# Antibody substitutions against a cold-shock protein

The target is a cold-shock protein from Pseudomonadota.

Target sequence (residues unprefixed): MPNGRVKWFNDLKGFGFIEPDGGGPDIFAHFSAIAMEGFKTLKEGARVSYEVNEGPKGLLATNIRTADASPVASSEAPPAA

Starting antibody Fv (heavy chain H:, light chain L:, each numbered sequentially): VH: QVQLVQSGAEVKKPGSSVKVSCKASGGNFISNSYSWVRQAPGQGLEWMGWIIPIADITNYAQKFQGRVIITADESSNTAYMELNSLKSEDTAVYYCAKDRNGRPRRHAGDDPDDEEIWGQGTMVTVSS VL: DIVLTQTPLSLPVSLGDQASISCRSSQSLLQSNGVTYLHWYLQKPGQSPKLLIYKVSERYSGVPDRFSGSGSGTDFTLKISRVEAEDLGVYFCSQEIDRSSRTFGAGTKLELK

All structures and binding outcomes here are computed predictions, not measurements.

## Design 1: L:R99Y

The starting antibody is the first template, the best design so far. What does tyrosine do in place of this CDR-L3 arginine?

Prediction: Binding is essentially unchanged, and the template stays. L:Arg99 hydrogen-bonds to the backbones of Asp11 and Lys40 and lies against Gly14, Phe31 and Phe39. Tyrosine loses the Asp11 bond but adds packing along Asp11, Leu12 and Lys13, which may compensate.

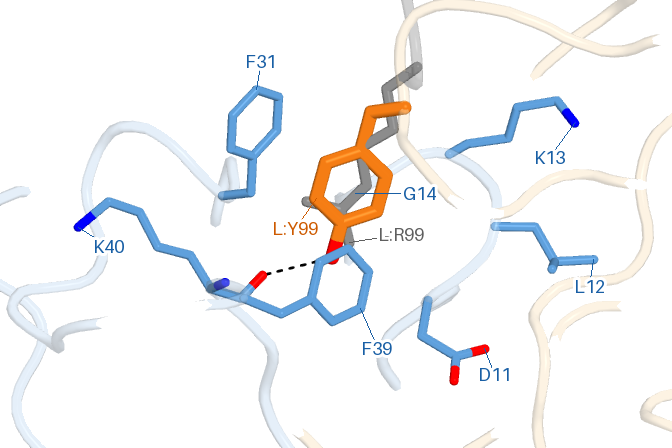
L:R99Y near Asp11, Phe31, Phe39 and Lys40, with the old side chain gray, the new one orange and target residues blue. Throughout, dashed lines are the polar contacts of just the one model drawn; only those that persist from model to model count as bonds in the text.

## Design 2: H:I57P

How does proline fare at this CDR-H2 position?

Prediction: It is expected to weaken binding and is dropped. H:Ile57 rests on Phe28 and His30, on the target's strands, whereas proline only grazes His30. Lost hydrophobic cover is the likely cost.

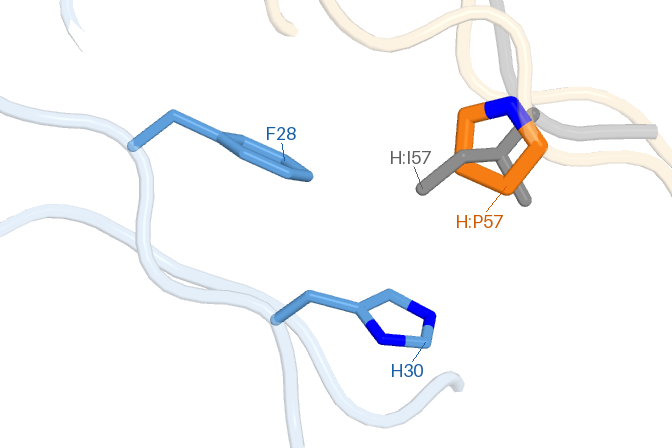
H:I57P beside Phe28 and His30.

## Design 3: H:P53V

What follows when a CDR-H2 proline becomes valine?

Prediction: The design is far superior by the score and becomes the template. Both residues merely brush Lys57, so direct contact does not explain the gain. Removing proline may let the loop settle differently: H:Asp56 now packs on Pro56 and forms a salt bridge with Lys57. Elsewhere, H:Asn101 gains a backbone hydrogen bond to Asn10, and L:Tyr37 lets go of Asp11.

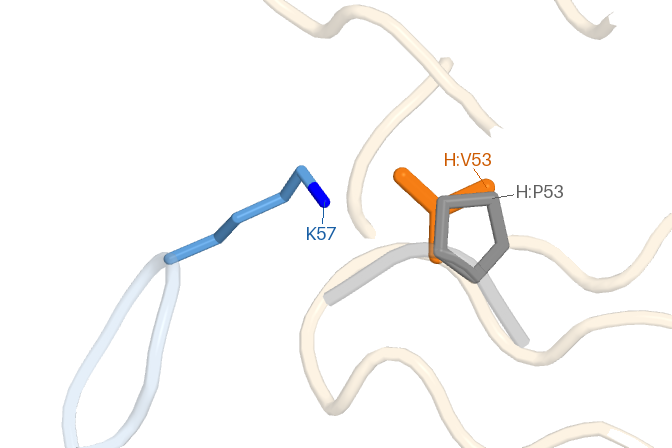
H:P53V beside Lys57.

## Design 4: H:I52F and L:S32F

What do phenylalanines in CDR-H2 and CDR-L1 bring?

Prediction: The pair is predicted to destabilize the complex severely and is discarded. In the template, H:Ile52 sits against Phe15 and Phe28, while L:Ser32 skims Phe39. The new design has no reliable pose, so crowding is only a guess, and neither substitution can be singled out.

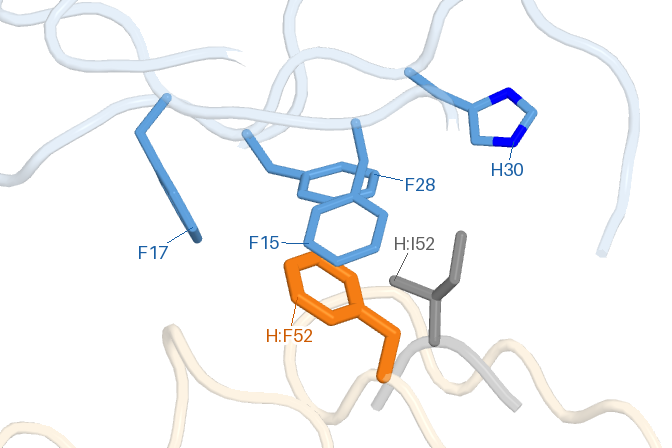
H:I52F with Phe15, Phe17, Phe28 and His30.

## Design 5: L:R99Y

How does this tyrosine fare now that the template carries H:Val53?

Prediction: It is expected to impair binding, so arginine stays. In this template, L:Arg99 also forms a salt bridge with Asp11. Tyrosine packs broadly but gives up both polar links to Asp11, plausibly a greater sacrifice than before, despite a new backbone hydrogen bond from H:Ala72 to Lys57.

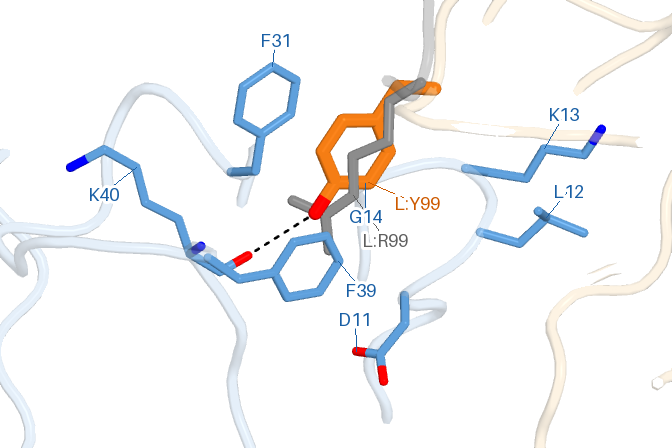
L:R99Y among Asp11, Leu12, Phe31 and Phe39.

## Design 6: H:S31K and H:G102E

What comes of adding a lysine to CDR-H1 and a glutamate to CDR-H3?

Prediction: Together they are predicted to strengthen binding, and this becomes the template. H:Lys31 keeps serine's contact with Phe17 and adds a salt bridge to Asp26, though it nears the like-charged Lys7. Where glycine hardly met Asn10, H:Glu102 makes backbone hydrogen bonds to Asn10 and Asp11. Either substitution, or both, could be responsible.

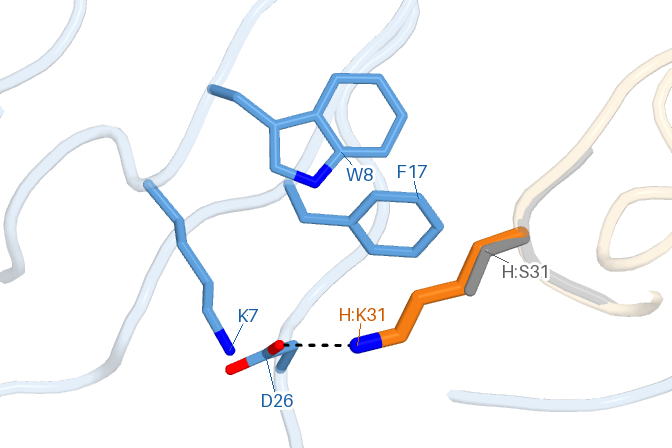
H:S31K with Lys7, Trp8, Phe17 and Asp26.

## Design 7: L:R99Y

What does tyrosine do alongside H:Lys31 and H:Glu102?

Prediction: It is expected to be very harmful and is not kept. The Lys40 backbone bond and the packing on Phe31 and Phe39 survive, but all contact with Asp11 disappears, which may explain the larger penalty.

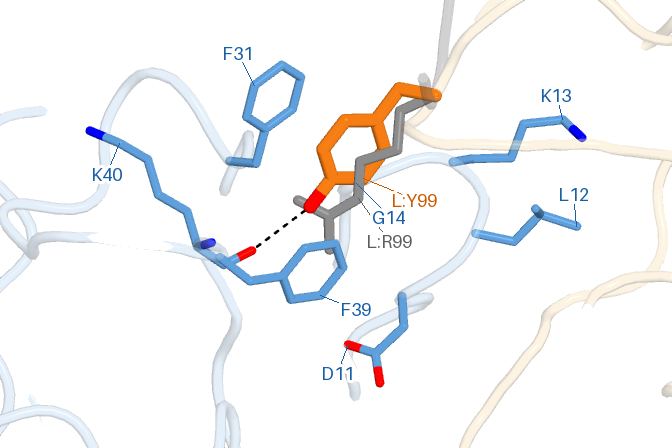
L:R99Y with Asp11, Phe31, Phe39 and Lys40.

## Design 8: H:N101P and L:R99Y

What if a CDR-H3 proline accompanies the tyrosine?

Prediction: The pair is inferior by the score and is set aside. H:Asn101 packs on Trp8 and hydrogen-bonds to Asn10, while proline makes no lasting contact. Tyrosine again lacks arginine's bonds to Asp11. The loss is milder than with tyrosine alone, perhaps because L:Tyr37 now hydrogen-bonds to Asp11.

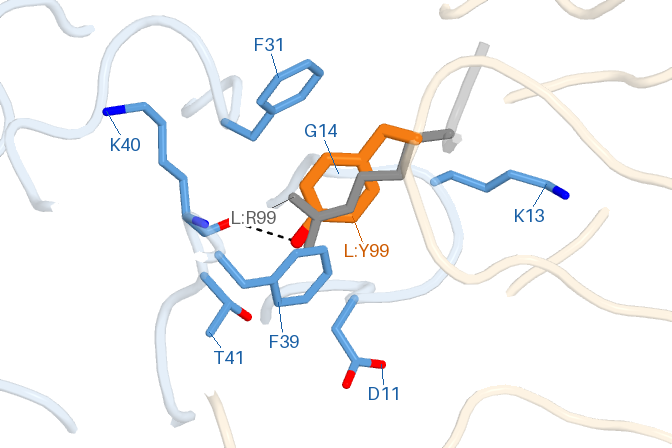
L:R99Y near Asp11, Lys13, Phe39 and Thr41.

## Design 9: H:K31V

What happens when valine replaces the CDR-H1 lysine?

Prediction: The substitution is predicted to be harmless but no improvement, so lysine stays. Valine still covers Phe17 and sheds both the Asp26 salt bridge and the repulsion from Lys7. Those two effects may roughly cancel.

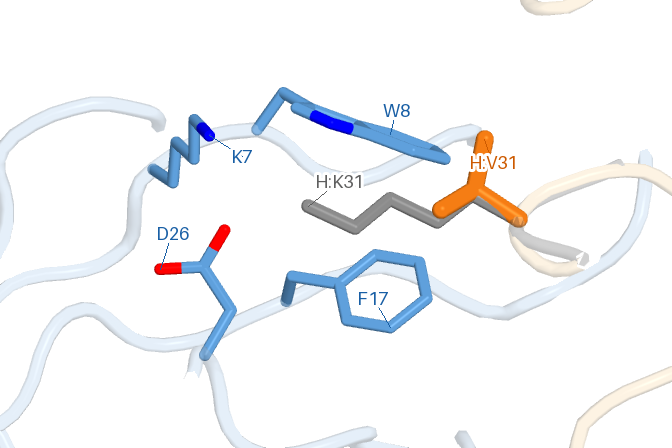
H:K31V with Lys7, Phe17 and Asp26.

## Design 10: L:R99T

How does a short polar side chain serve in CDR-L3?

Prediction: Modelled binding weakens sharply, and the template holds. Threonine touches only Leu12, apparently too short to span Asp11, Lys40 and the two phenylalanines as arginine does. H:Asn101 and H:Glu102 also lose their hydrogen bonds to Asn10.

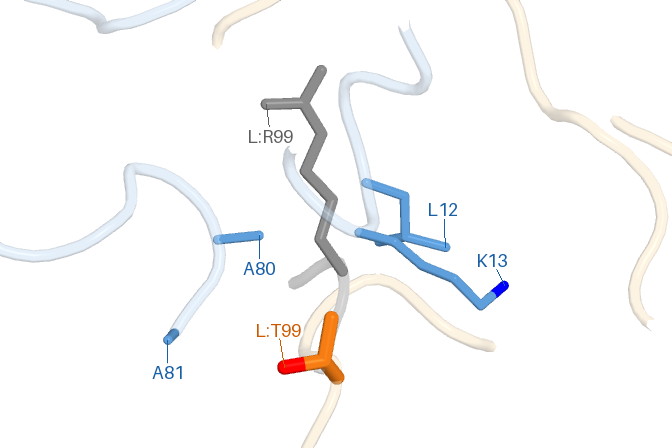
L:R99T with Leu12, Lys13, Ala80 and Ala81, the old binder laid onto the new pose.

## Design 11: H:I30N and L:Y37G

What is the effect of asparagine in CDR-H1 with glycine in CDR-L1?

Prediction: The score hardly moves, and neither is adopted. H:Asn30 trades isoleucine's packing on Lys57 for a hydrogen bond to its backbone, and L:Gly37 gives up most of tyrosine's contact with Leu12. CDR-H3 loses a salt bridge to Lys13 and two bonds to Asn10. New contacts, including H:Trp50 on Phe15 and L:Asn33 with Asp11, may offset this.

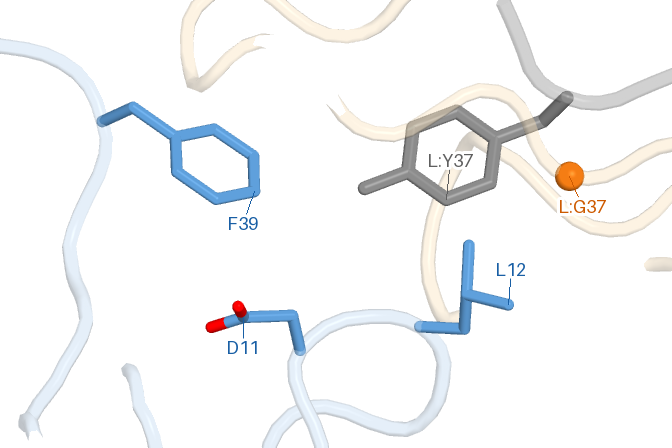
L:Y37G near Asp11, Leu12 and Phe39.

## Design 12: H:S35G and L:S32A

What happens when serines in CDR-H1 and CDR-L1 lose their hydroxyls?

Prediction: The pair is expected to be neutral, leaving the template unchanged. Glycine loses a marginal contact with Lys13, while alanine rests on Phe39, which serine only skims. Both positions seem peripheral.

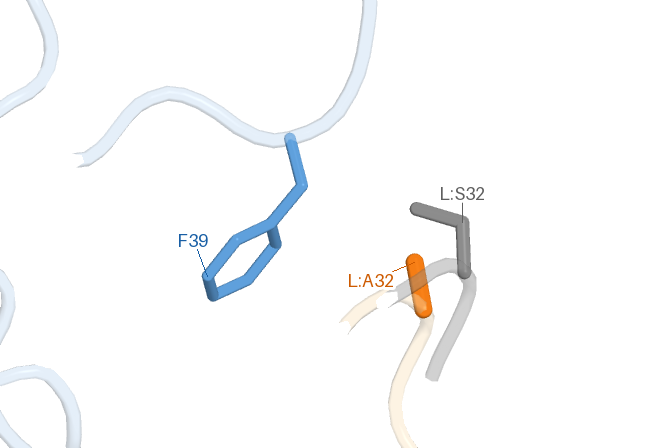
L:S32A beside Phe39.

## Design 13: H:S33G and L:R99N

How does glycine in CDR-H1 combine with asparagine in CDR-L3?

Prediction: The design is far inferior by the score and is dropped. Glycine largely loses serine's packing on Phe15. L:Asn99 touches Lys13 and makes a backbone hydrogen bond with Leu12, but abandons Asp11, Phe31, Phe39 and Lys40. That resembles the loss with threonine, though glycine may share the blame.

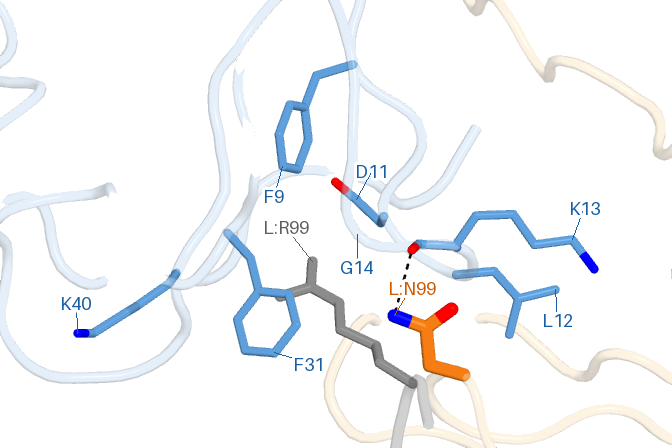
L:R99N with Asp11, Leu12, Lys13 and Phe31.

## Design 14: L:S32V

What does a branched hydrophobic residue do at this CDR-L1 position?

Prediction: Computed binding stays about level, so serine remains. Like alanine, valine packs on Phe39. L:Gln31, L:Asn33 and L:Arg99 already contact that ring in the template, so more cover may add little.

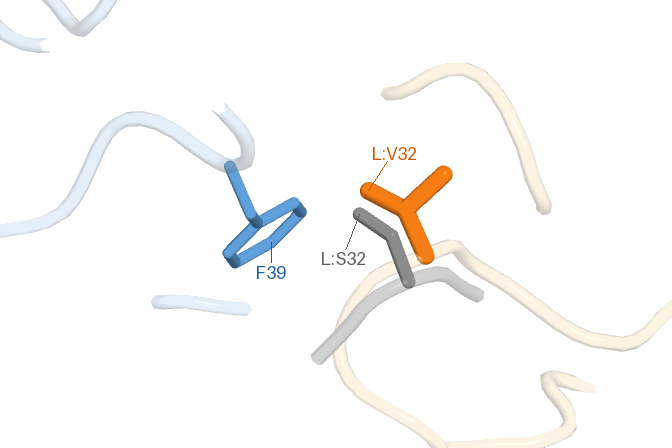
L:S32V beside Phe39.

## Design 15: H:I57V and L:R99K

How do conservative substitutions in CDR-H2 and CDR-L3 fare together?

Prediction: They are predicted to impair binding greatly, and neither is kept. Valine loses isoleucine's hold on Phe28 and His30. Lysine keeps the positive charge but contacts only Lys13 and Phe31, without arginine's bonds to Asp11 and Lys40. Charge alone seems not to reproduce those bonds, although the two effects cannot be separated.

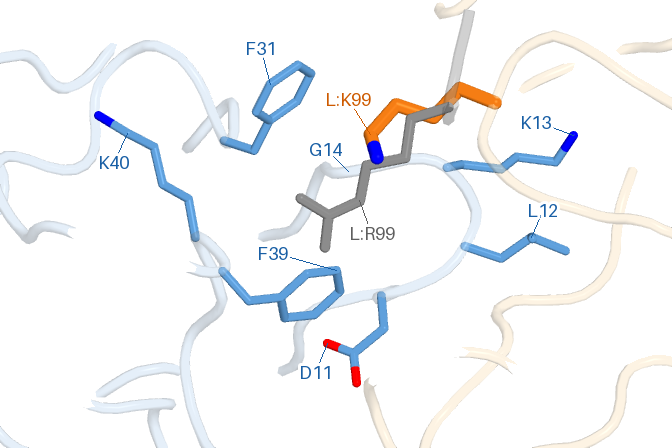
L:R99K with Asp11, Lys13, Phe31 and Lys40.

## Design 16: H:V53E and L:R99W

What results from glutamate in CDR-H2 with tryptophan in CDR-L3?

Prediction: The modelled complex is strongly destabilized, and the template stands. Glutamate forms a salt bridge with Lys57, which valine only brushes, but H:Ile54 loses its backbone bond to that residue. Tryptophan packs widely and bonds to the Asp11 backbone, yet lacks arginine's salt bridge and Lys40 bond. Either substitution could contribute.

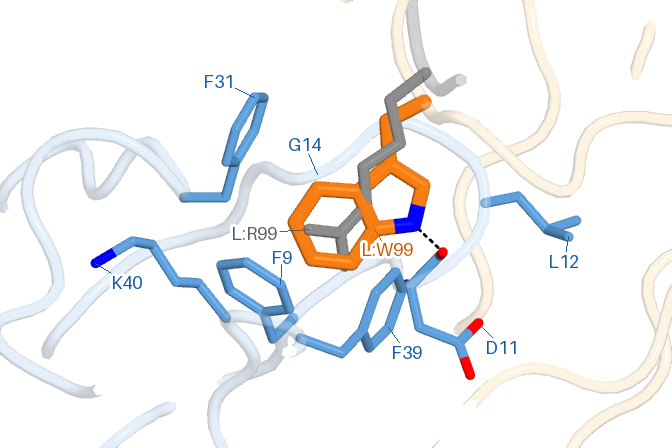
L:R99W with Asp11, Leu12, Phe31 and Phe39.

## Design 17: H:E102Q and L:R99Y

What if the CDR-H3 glutamate becomes glutamine alongside the CDR-L3 tyrosine?

Prediction: The pair is expected to be harmful and is not adopted. Glutamine only grazes Trp8, without glutamate's backbone bonds to Asn10 and Asp11, and tyrosine again forgoes the Asp11 salt bridge. As in Design 8, L:Tyr37 bonds to Asp11, possibly softening the loss relative to tyrosine alone.

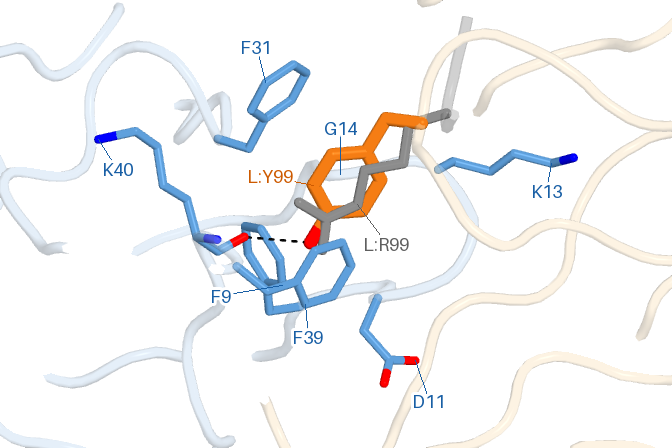
L:R99Y near Asp11, Phe31, Phe39 and Lys40.

## Design 18: L:R99W

How does tryptophan fare by itself?

Prediction: It is predicted to weaken binding greatly, so arginine remains. Of arginine's partners, only Lys13 is still touched, and L:Gln31 loses Phe39 too. Tryptophan alone thus suffices for a large loss, probably because it cannot reproduce arginine's polar network.

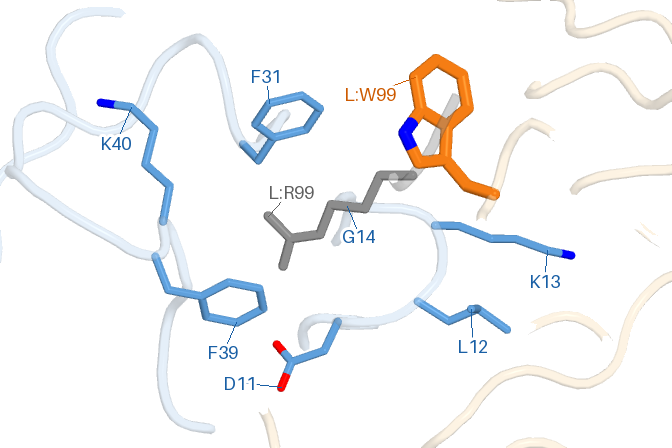
L:R99W with Asp11, Lys13, Phe31 and Phe39.

## What the predictions favor

The best overall is Design 6, carrying H:P53V, H:S31K and H:G102E. It is far superior to the start by the score, with a confidently modelled interface.

Final sequence: VH: QVQLVQSGAEVKKPGSSVKVSCKASGGNFIKNSYSWVRQAPGQGLEWMGWIIVIADITNYAQKFQGRVIITADESSNTAYMELNSLKSEDTAVYYCAKDRNERPRRHAGDDPDDEEIWGQGTMVTVSS VL: DIVLTQTPLSLPVSLGDQASISCRSSQSLLQSNGVTYLHWYLQKPGQSPKLLIYKVSERYSGVPDRFSGSGSGTDFTLKISRVEAEDLGVYFCSQEIDRSSRTFGAGTKLELK

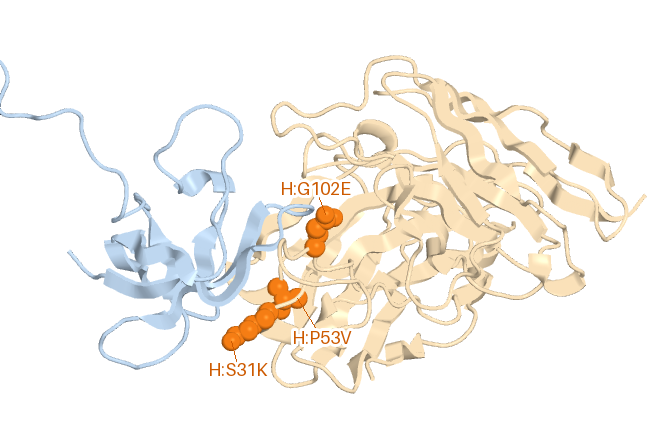
The whole final complex, with the target pale blue, the binder pale orange and side chains that differ from the start as orange spheres.

The predictions favor arginine at L:99, where a long side chain can lie against Phe31 and Phe39 while its guanidinium group offers the charge and hydrogen bonds that suit Asp11 and the Lys40 backbone. Tyrosine matches it only in the starting antibody.

The aromatic face of Phe15, Phe17, Phe28 and His30 appears to want aliphatic cover, supplied by isoleucines at H:52, H:54 and H:57. Valine is favored over proline at H:53, with H:Asp56 pairing with Lys57. H:31 accepts lysine or valine against Phe17. CDR-H3, including H:Asn101 and H:Glu102, meets Trp8, Asn10 and Asp11, though some of its bonds can be traded for other contacts.

The predictions argue against replacing L:Arg99, shortening H:Ile57, or placing phenylalanines at both H:52 and L:32. Extra packing on Phe39 from L:32 brings no clear computed benefit.